Target, a bacterial DUF4440 domain-containing protein: MRATIATVFTCVIAAFSATTASSQQLSPDQQEVWEFIESCQGRWGSEEWFDCFHEDFAGWLYTDLVPRTKDGERKFSRALFETTETRVQDLRPIAIRVHGDTAVAHYYLQTVVRGQDGQDIEERVRFTDVLIKENGLWRWIADHGGPVIVK

Starting minibinder, 93 residues: MSFRDVFKDSLSDEEIDELEKKFKEQVKKNGIDKETADRALSILLEGLKQIPGLTLKQVKAAIAMLVAFAKYGADPQEGIATFQRKRRLSRAQ

Predicted starting complex, target first:
Amino acid sequence: MRATIATVFTCVIAAFSATTASSQQLSPDQQEVWEFIESCQGRWGSEEWFDCFHEDFAGWLYTDLVPRTKDGERKFSRALFETTETRVQDLRPIAIRVHGDTAVAHYYLQTVVRGQDGQDIEERVRFTDVLIKENGLWRWIADHGGPVIVK
Amino acid sequence: MSFRDVFKDSLSDEEIDELEKKFKEQVKKNGIDKETADRALSILLEGLKQIPGLTLKQVKAAIAMLVAFAKYGADPQEGIATFQRKRRLSRAQ
């Protein structure tokens, strides 16, 4: 009498993750915040830029006379959209802190800006953004930033 | 204060006339009322006199920026500050 042995065939599929090289190590929450910031920086020059801002936004760049609300951001950015061309050359996270539905992100932004005089001006700025998450969506609630001054 | 008051020692009469014409054309093209245009011009010229060595092209770019700020209801003081910031960064190189 031959006993039939049922062999259970377990297939292990090794998933290779082909990721581009990155020197940044971010937690999942930090990565989510950073991806939001990257997505928003790609919207500069269009009305979709303003979707990144919370309705209660108040930001303050170092050369601004007063803090700018979301409505102030619309006015300011529309004027720049019409009179300048901007290309992002580098966008680099420095420090990201996530505390529940609140985040603070410190990063560098390097751009080339062409005004109507045809001159290309390289700008290197540092930003601190404050973000809140509501209904699963991050938005900017505040910022501060200015040029990197090298002596 | 006028473009001539600011630029008589650095730009030609023809260049100054061109700036005056450009400002008027931009104001008309964008439907900017007289009071808003007069305020924007005052802020523009007060800011530009603080920057030595401006070329005709640079002054034209400043006109376009300040007119755009007026067009969209942005504060022209922020417009001139933005123009001055970009000029300072360019000179630092």
């Amino acid at each position: 009498m031959r006993a039939t042995i049922a062999t259970v065939f377990t297939c292990v599929i090794a998933a290779f993750s082909a990721t581009t090289a990155s020197s940044q190590q971010l937690s999942p929450d930090q990565q989510e915040v950073w991806e939001f910031i990257e997505s928003c920086q790609g919207r500069w020059g269009s009305e979709e830029w303003f979707d990144c801002f919370h309705e209660d936004f108040a930001g303050w760049l170092y050369t601004d006379l007063v803090p700018r609300t979301k409505d102030g951001e619309r006015k300011f950015s529309r004027a720049l959209f019409e009179t300048t061309e901007t290309r992002v050359q580098d966008l680099r996270p420095i420090a990201i802190r996530v505390h529940g539905d609140t985040a603070v992100a410190h990063y560098y932004l390097q751009t080339v800006v062409r005004g109507q005089d045809g001159q290309d001006i390289e700008e290197r700025v540092r930003f601190t953004d404050v973000l809140i998450k509501e209904n699963g969506l991050w938005r900017w609630i505040a910022d501060h930033g200015g040029p990197v001054i090298v002596k | 204060m006028s473009f001539r008051d600011v630029f008589k020692d650095s730009l030609s009469d023809e260049e100054i006339d061109e700036l005056e014409k450009k400002f008027k054309e931009q104001v008309k093209k964008n439907g900017i009322d007289k009071e808003t245009a007069d305020r924007a011009l005052s802020i523009l010229l007060e800011g530009l006199k603080q920057i030595p060595g401006l070329t005709l092209k640079q002054v034209k770019a400043a006109i376009a920026m300040l007119v755009a700020f007026a067009k969209y209801g942005a504060d022209p003081q922020e417009g001139i500050a933005t123009f001055q910031r970009k000029r300072r960064l360019s000179r630092a190189q």

The site combines a target helix, spanning Lys75 to Thr83, with a strand-and-loop region around Asp117 and Ile121. The binder's fourth helix lies against the target helix and reaches Asp117, while its fifth meets Ile121 and Glu123. All structures and effects here are predictions, and no binding has been measured. Each mutant is compared with the baseline, the best design so far, and inherits only the baseline's mutations.

Serine in place of Met65, with isoleucine in place of Lys86, ranks far worse. In the binder's fourth helix, Met65 grazes target Leu80, Thr83 and Thr84, but serine reaches only Thr83. In the fifth, isoleucine keeps contact with target Ile121 but loses the salt bridge to Glu123. Either change could be responsible.

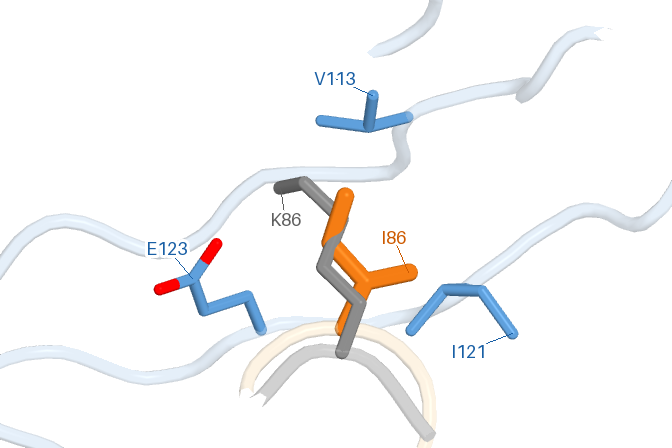
Isoleucine in place of Lys86 near target Val113, Ile121 and Glu123, with the old side chain gray, the new orange and the target blue. Each close-up shows one of several predicted models, with close polar atoms joined by dashes; the discussion ignores those that don't recur across predictions.

Glutamate in place of both Lys71 and Arg85 is predicted to destabilize the complex greatly, leaving no reliable binding arrangement. Lys71 forms a salt bridge with target Glu82, so reversing its charge plausibly brings repulsion. Arg85 only brushes target Thr63.

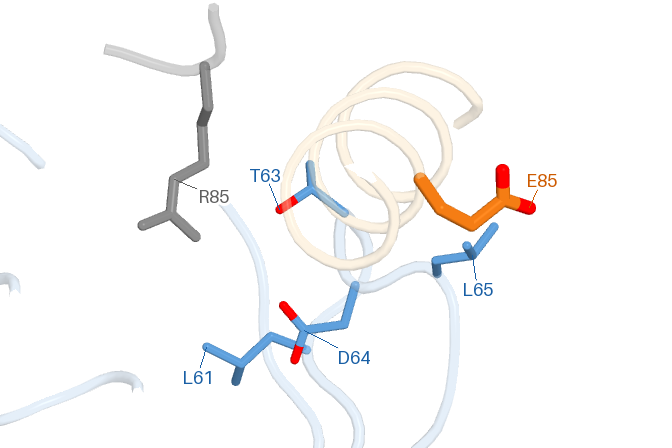
Glutamate in place of Arg85, overlaid on the baseline pose near target Thr63 and Asp64.

With leucine in place of Phe69 and valine in place of Ala81, the mutant comes out far behind in the prediction, its placement uncertain. Phe69 nestles against target Phe76, Ala79 and Leu80, a hydrophobic patch that leucine may fill less well. Valine also adds bulk near target Thr63.

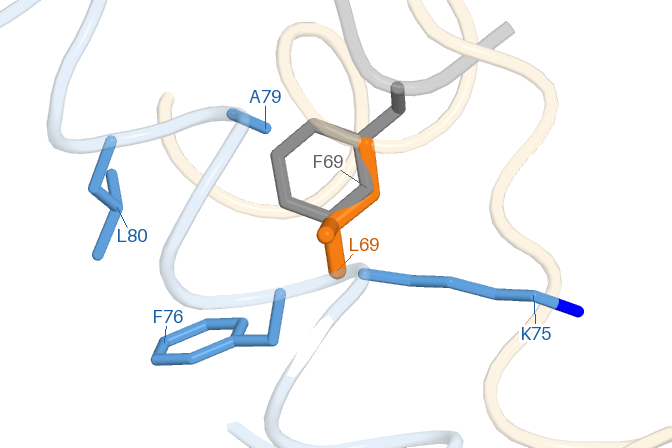
Leucine in place of Phe69 beside target Phe76, Ala79 and Leu80.

Tryptophan in place of Gly73, with leucine in place of Glu78, ranks much worse and yields no dependable pose. Gly73 sits in a binder loop skimming target Lys75, where a large ring may not fit. Glu78, in the fifth helix, lightly touches target Arg68 and Phe76.

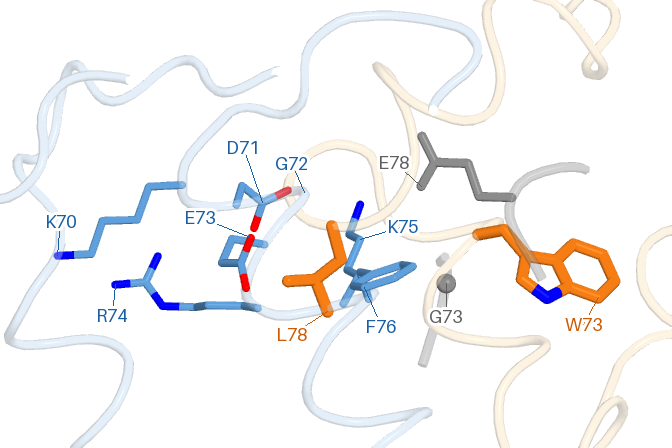
Leucine in place of Glu78 and tryptophan in place of Gly73, overlaid on the baseline pose near target Lys75 and Phe76.

Phenylalanine in place of Glu78 and asparagine in place of Lys86 are together predicted to destabilize the complex. The ring gains firmer contact with target Asp64 and Phe76, though it offers the aspartate no hydrogen bond. Asparagine stays against target Ile121 without bridging to Glu123.

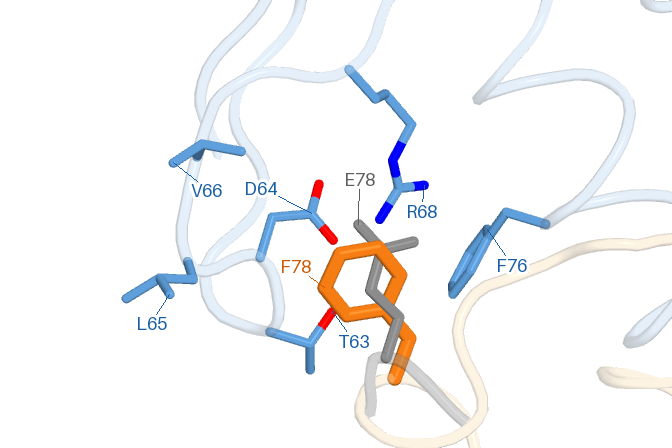
Phenylalanine in place of Glu78 near target Asp64, Arg68 and Phe76.

The mutant with aspartate in place of Tyr72 and histidine in place of Leu89 ranks far worse and cannot be placed reliably. Tyr72 lies against target Arg78, Ala79 and Glu82, hydrogen-bonding to the last. Aspartate removes the ring and probably repels that glutamate. Leu89 has no consistent target contact to lose.

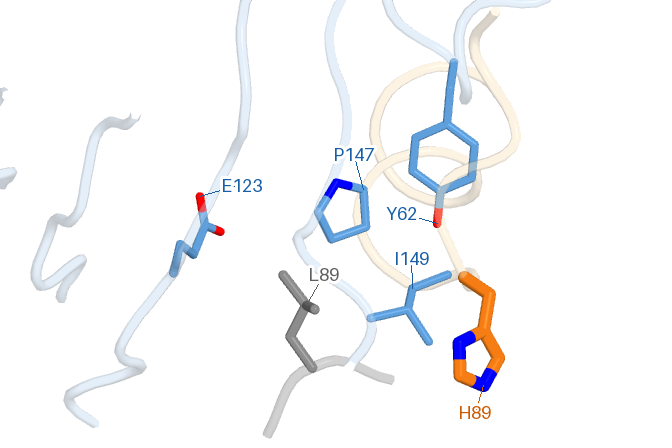
Histidine in place of Leu89, overlaid on the baseline pose near target Tyr62, Glu123 and Pro147.

Methionine in place of Lys57, with leucine in place of Gln93, comes out behind in the prediction. Methionine keeps lysine's contact with target Asp117, and leucine, at the binder's tip, newly grazes target Glu122. These contacts do not explain the decline.

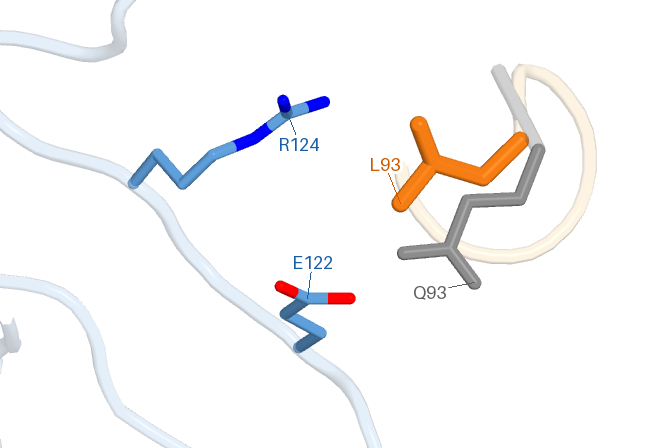
Leucine in place of Gln93 near target Glu122 and Arg124.

Isoleucine in place of both Lys57 and Leu89 ranks much worse, with no trustworthy pose. Only Lys57 has a consistent target contact, with Asp117. Isoleucine branches close to the backbone and may suit these helices less well, but the cause is unclear.

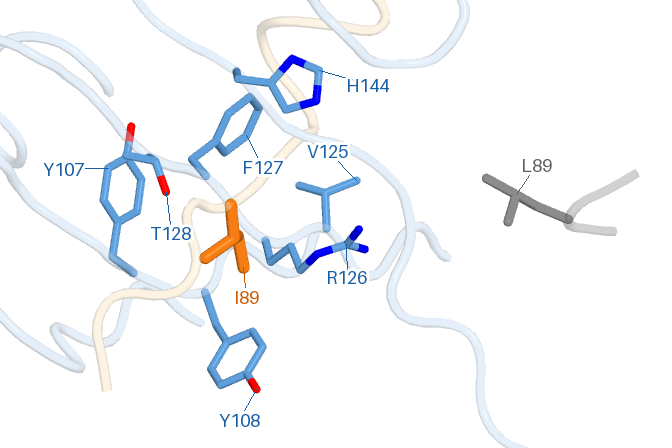
Isoleucine in place of Leu89, overlaid on the baseline pose, with target Tyr107, Arg126 and Phe127.

Glutamate in place of Lys57, with isoleucine in place of Ser90, leaves the ranking about the same. Contact between binder position 57 and target Asp117 becomes faint, and position 90 loses target Ile121. Neither contact seems essential, nor does lysine's positive charge.

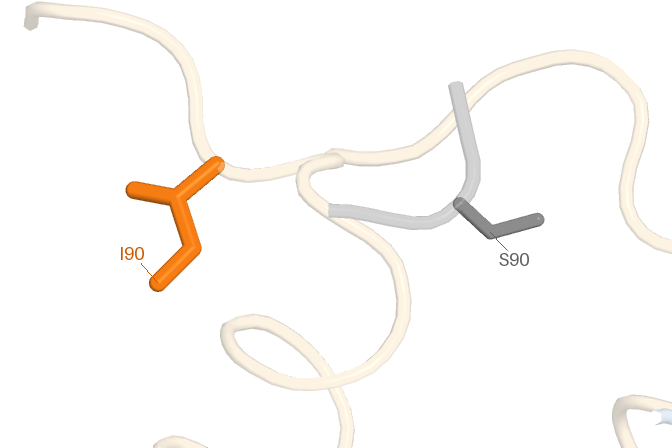
Isoleucine in place of Ser90, with the old binder overlaid on the new pose and no target residue close enough to draw.

Tryptophan in place of Met65, with leucine in place of Gln93, is predicted to destabilize the complex. Tryptophan presses on target Leu80 and Thr84, which methionine only skims, and leucine gains contact with target Glu122. More contact is not necessarily a better fit.

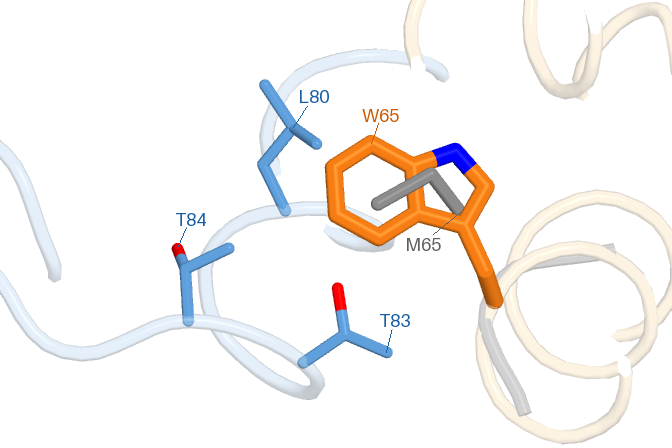
Tryptophan in place of Met65 beside target Leu80, Thr83 and Thr84.

Threonine in place of Arg85 and lysine in place of Leu89 put the mutant far behind in the prediction, without a credible pose. The original residues offer only Arg85's light touch on target Thr63, so lost contacts explain little. The binder's fifth helix itself may be disturbed.

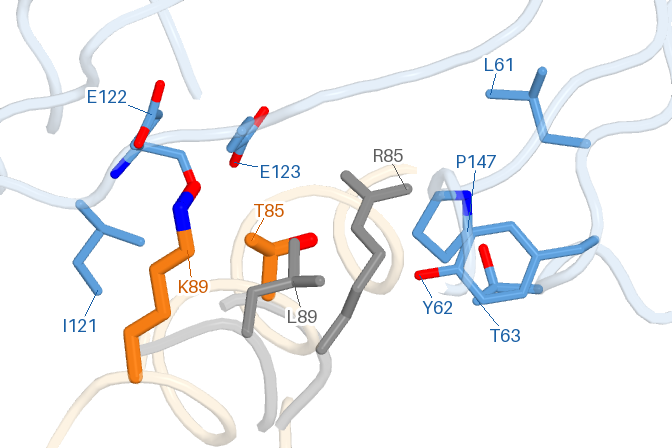
Threonine in place of Arg85 and lysine in place of Leu89 near target Tyr62, Thr63 and Glu123.

Lysine in place of Gln58, with glutamine in place of Met65, ranks far worse and leaves the docking uncertain. Gln58 only brushes target Asp117. Glutamine resembles methionine in size but is polar, perhaps a poor match for target Leu80.

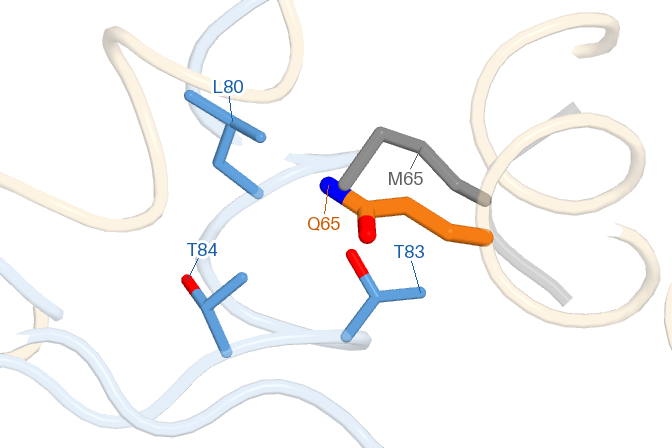
Glutamine in place of Met65, overlaid on the baseline pose near target Leu80, Thr83 and Thr84.

Arginine in place of Tyr72, with histidine in place of Gln93, is predicted to destabilize the complex severely, and no convincing pose emerges. Arginine could pair with target Glu82, but it lacks a ring and would bring positive charge near target Arg78. Gln93 has no regular partner in the baseline.

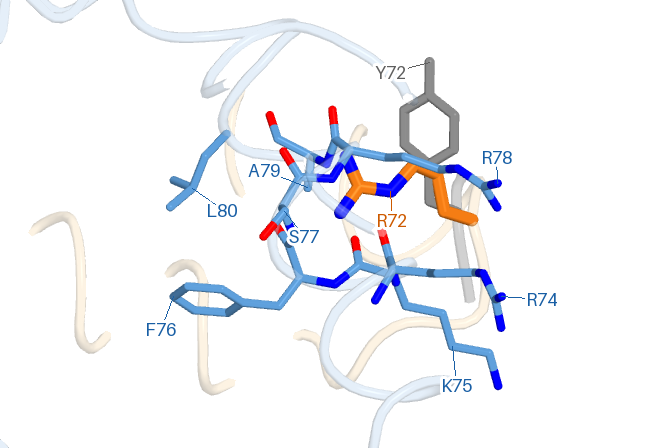
Arginine in place of Tyr72, overlaid on the baseline pose near target Lys75, Arg78 and Ala79.

With tyrosine in place of Lys57 and isoleucine in place of Leu89, the mutant ranks worse. Tyrosine makes less contact with target Asp117, while isoleucine newly meets target Glu123 and Pro147. Since position 57 loosened before without an overall penalty, the contacts give no clear explanation.

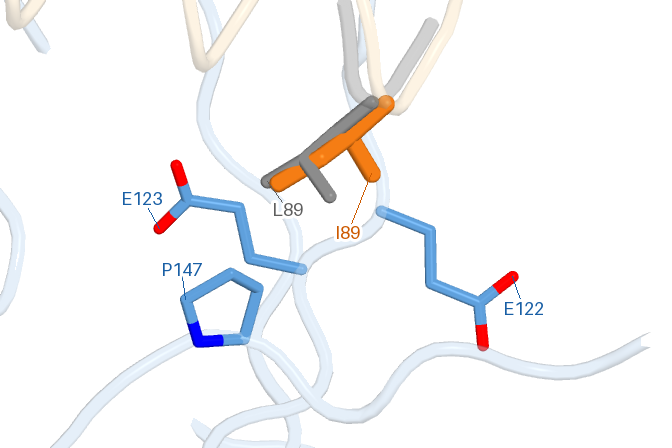
Isoleucine in place of Leu89 near target Glu122, Glu123 and Pro147.

Alanine in place of Asp17, with lysine in place of Ala68, comes out behind in the prediction. Binder position 17 has no consistent target contact either way. The new lysine retains alanine's contact with target Ala79, reaches Thr83 and forms a salt bridge with Glu82. However, binder Lys71 loses its own bridge to that glutamate, suggesting the two lysines compete.

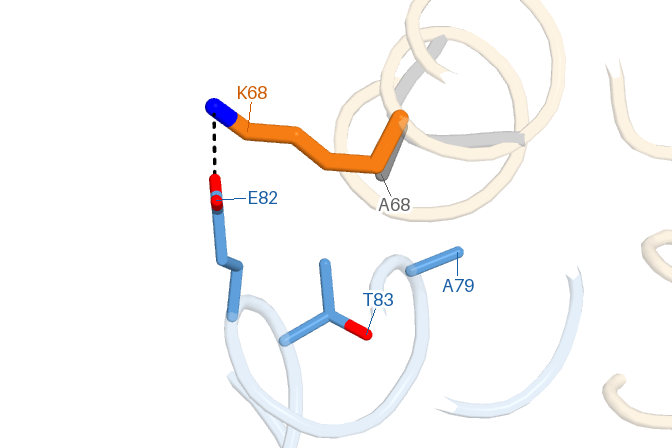
Lysine in place of Ala68 beside target Ala79, Glu82 and Thr83.

Histidine in place of Tyr72, with leucine in place of Lys86, is predicted to stabilize the complex, and this mutant becomes the baseline. The smaller ring still rests against target Arg78 and Ala79 and hydrogen-bonds to Glu82, though otherwise touching it less. Leucine gives up the bridge to target Glu123 but meets Val113 as well as Ile121, a natural hydrophobic match. Binder Ala64 also gains contact with target Gln116. Neither mutation can be credited alone, but that bridge is evidently dispensable here.

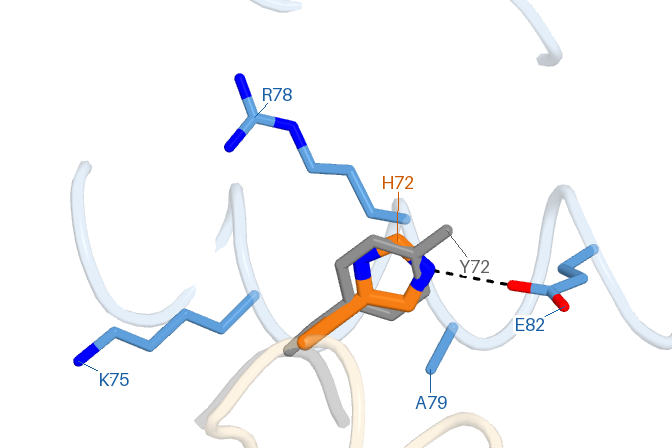
Histidine in place of Tyr72 near target Arg78, Ala79 and Glu82.

Glutamate in place of Ala68, with leucine in place of Gln93, ranks far worse than this baseline and has no reliable pose. Glutamate may crowd target Ala79 and repel Glu82. Gln93 now hydrogen-bonds to the backbone of target Glu122, which leucine's side chain cannot do.

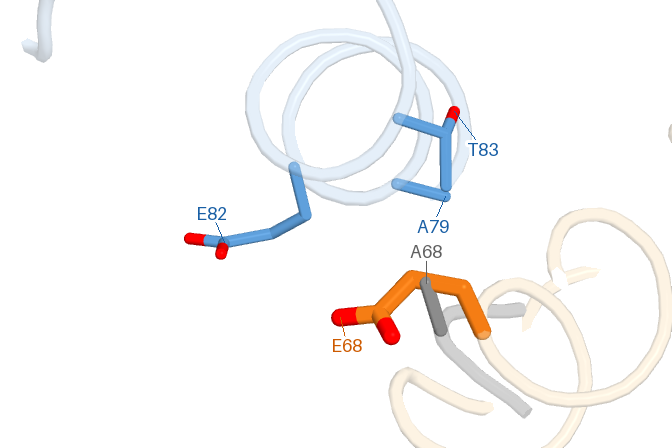
Glutamate in place of Ala68 near target Ala79, Glu82 and Thr83.

Serine in place of Glu78, with lysine in place of Thr82, comes out ahead in the prediction, and both are kept. In the baseline, Glu78 forms a salt bridge with target Arg68 but sits close to the like-charged Asp64. Serine gives up the bridge, keeps contact with Phe76, and hydrogen-bonds to Asp64 and the Thr63 backbone. Where threonine only skims target Phe76 and Leu80, lysine lies along Thr63 and Leu80 and bridges to Glu123. Binder Ala81 also settles against target Thr63, and binder Arg85 against Tyr62 and Pro147. Relieved repulsion and new polar bonds may both contribute.

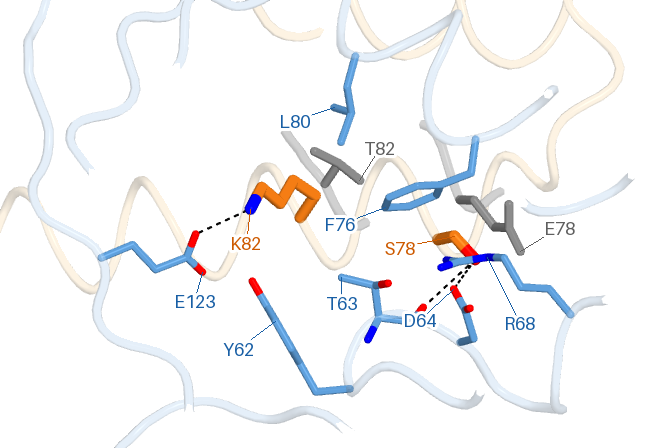
Serine in place of Glu78 and lysine in place of Thr82 near target Thr63, Asp64, Leu80 and Glu123.

This design, carrying His72, Ser78, Lys82 and Leu86, is the best overall. It ranks far better than the start, and its interface is predicted with confidence.

Final sequence: MSFRDVFKDSLSDEEIDELEKKFKEQVKKNGIDKETADRALSILLEGLKQIPGLTLKQVKAAIAMLVAFAKHGADPQSGIAKFQRLRRLSRAQ

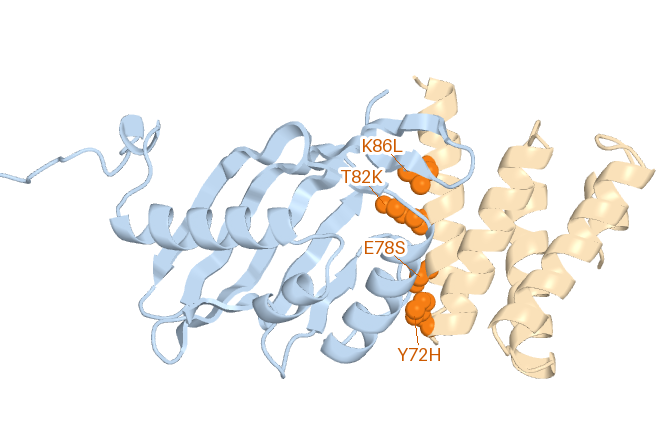
The final complex, with the target pale blue, the binder pale orange and the changed side chains as orange spheres.

Although the mutations come in pairs, which blurs individual effects, the predictions favor a recognizable pattern. Against the target helix, the binder does best with aromatic Phe69 on the hydrophobic patch, flexible nonpolar Met65 near Leu80, and small Ala68 facing Ala79. Target Glu82 is served by binder Lys71 and by a hydrogen-bonding ring at position 72. In the binder's fifth helix, the predictions favor small polar Ser78 at target Thr63 and Asp64, positive Lys82 toward Glu123, and leucine at 86 against Val113 and Ile121. Binder Arg85 and Leu89 are worth retaining, as is Gln93 for its bond to the target backbone.

They argue against acidic side chains near target Glu82 or Asp64, a second lysine competing for Glu82, and extra bulk at binder positions 65, 68, 73 or 78, even where it adds contact.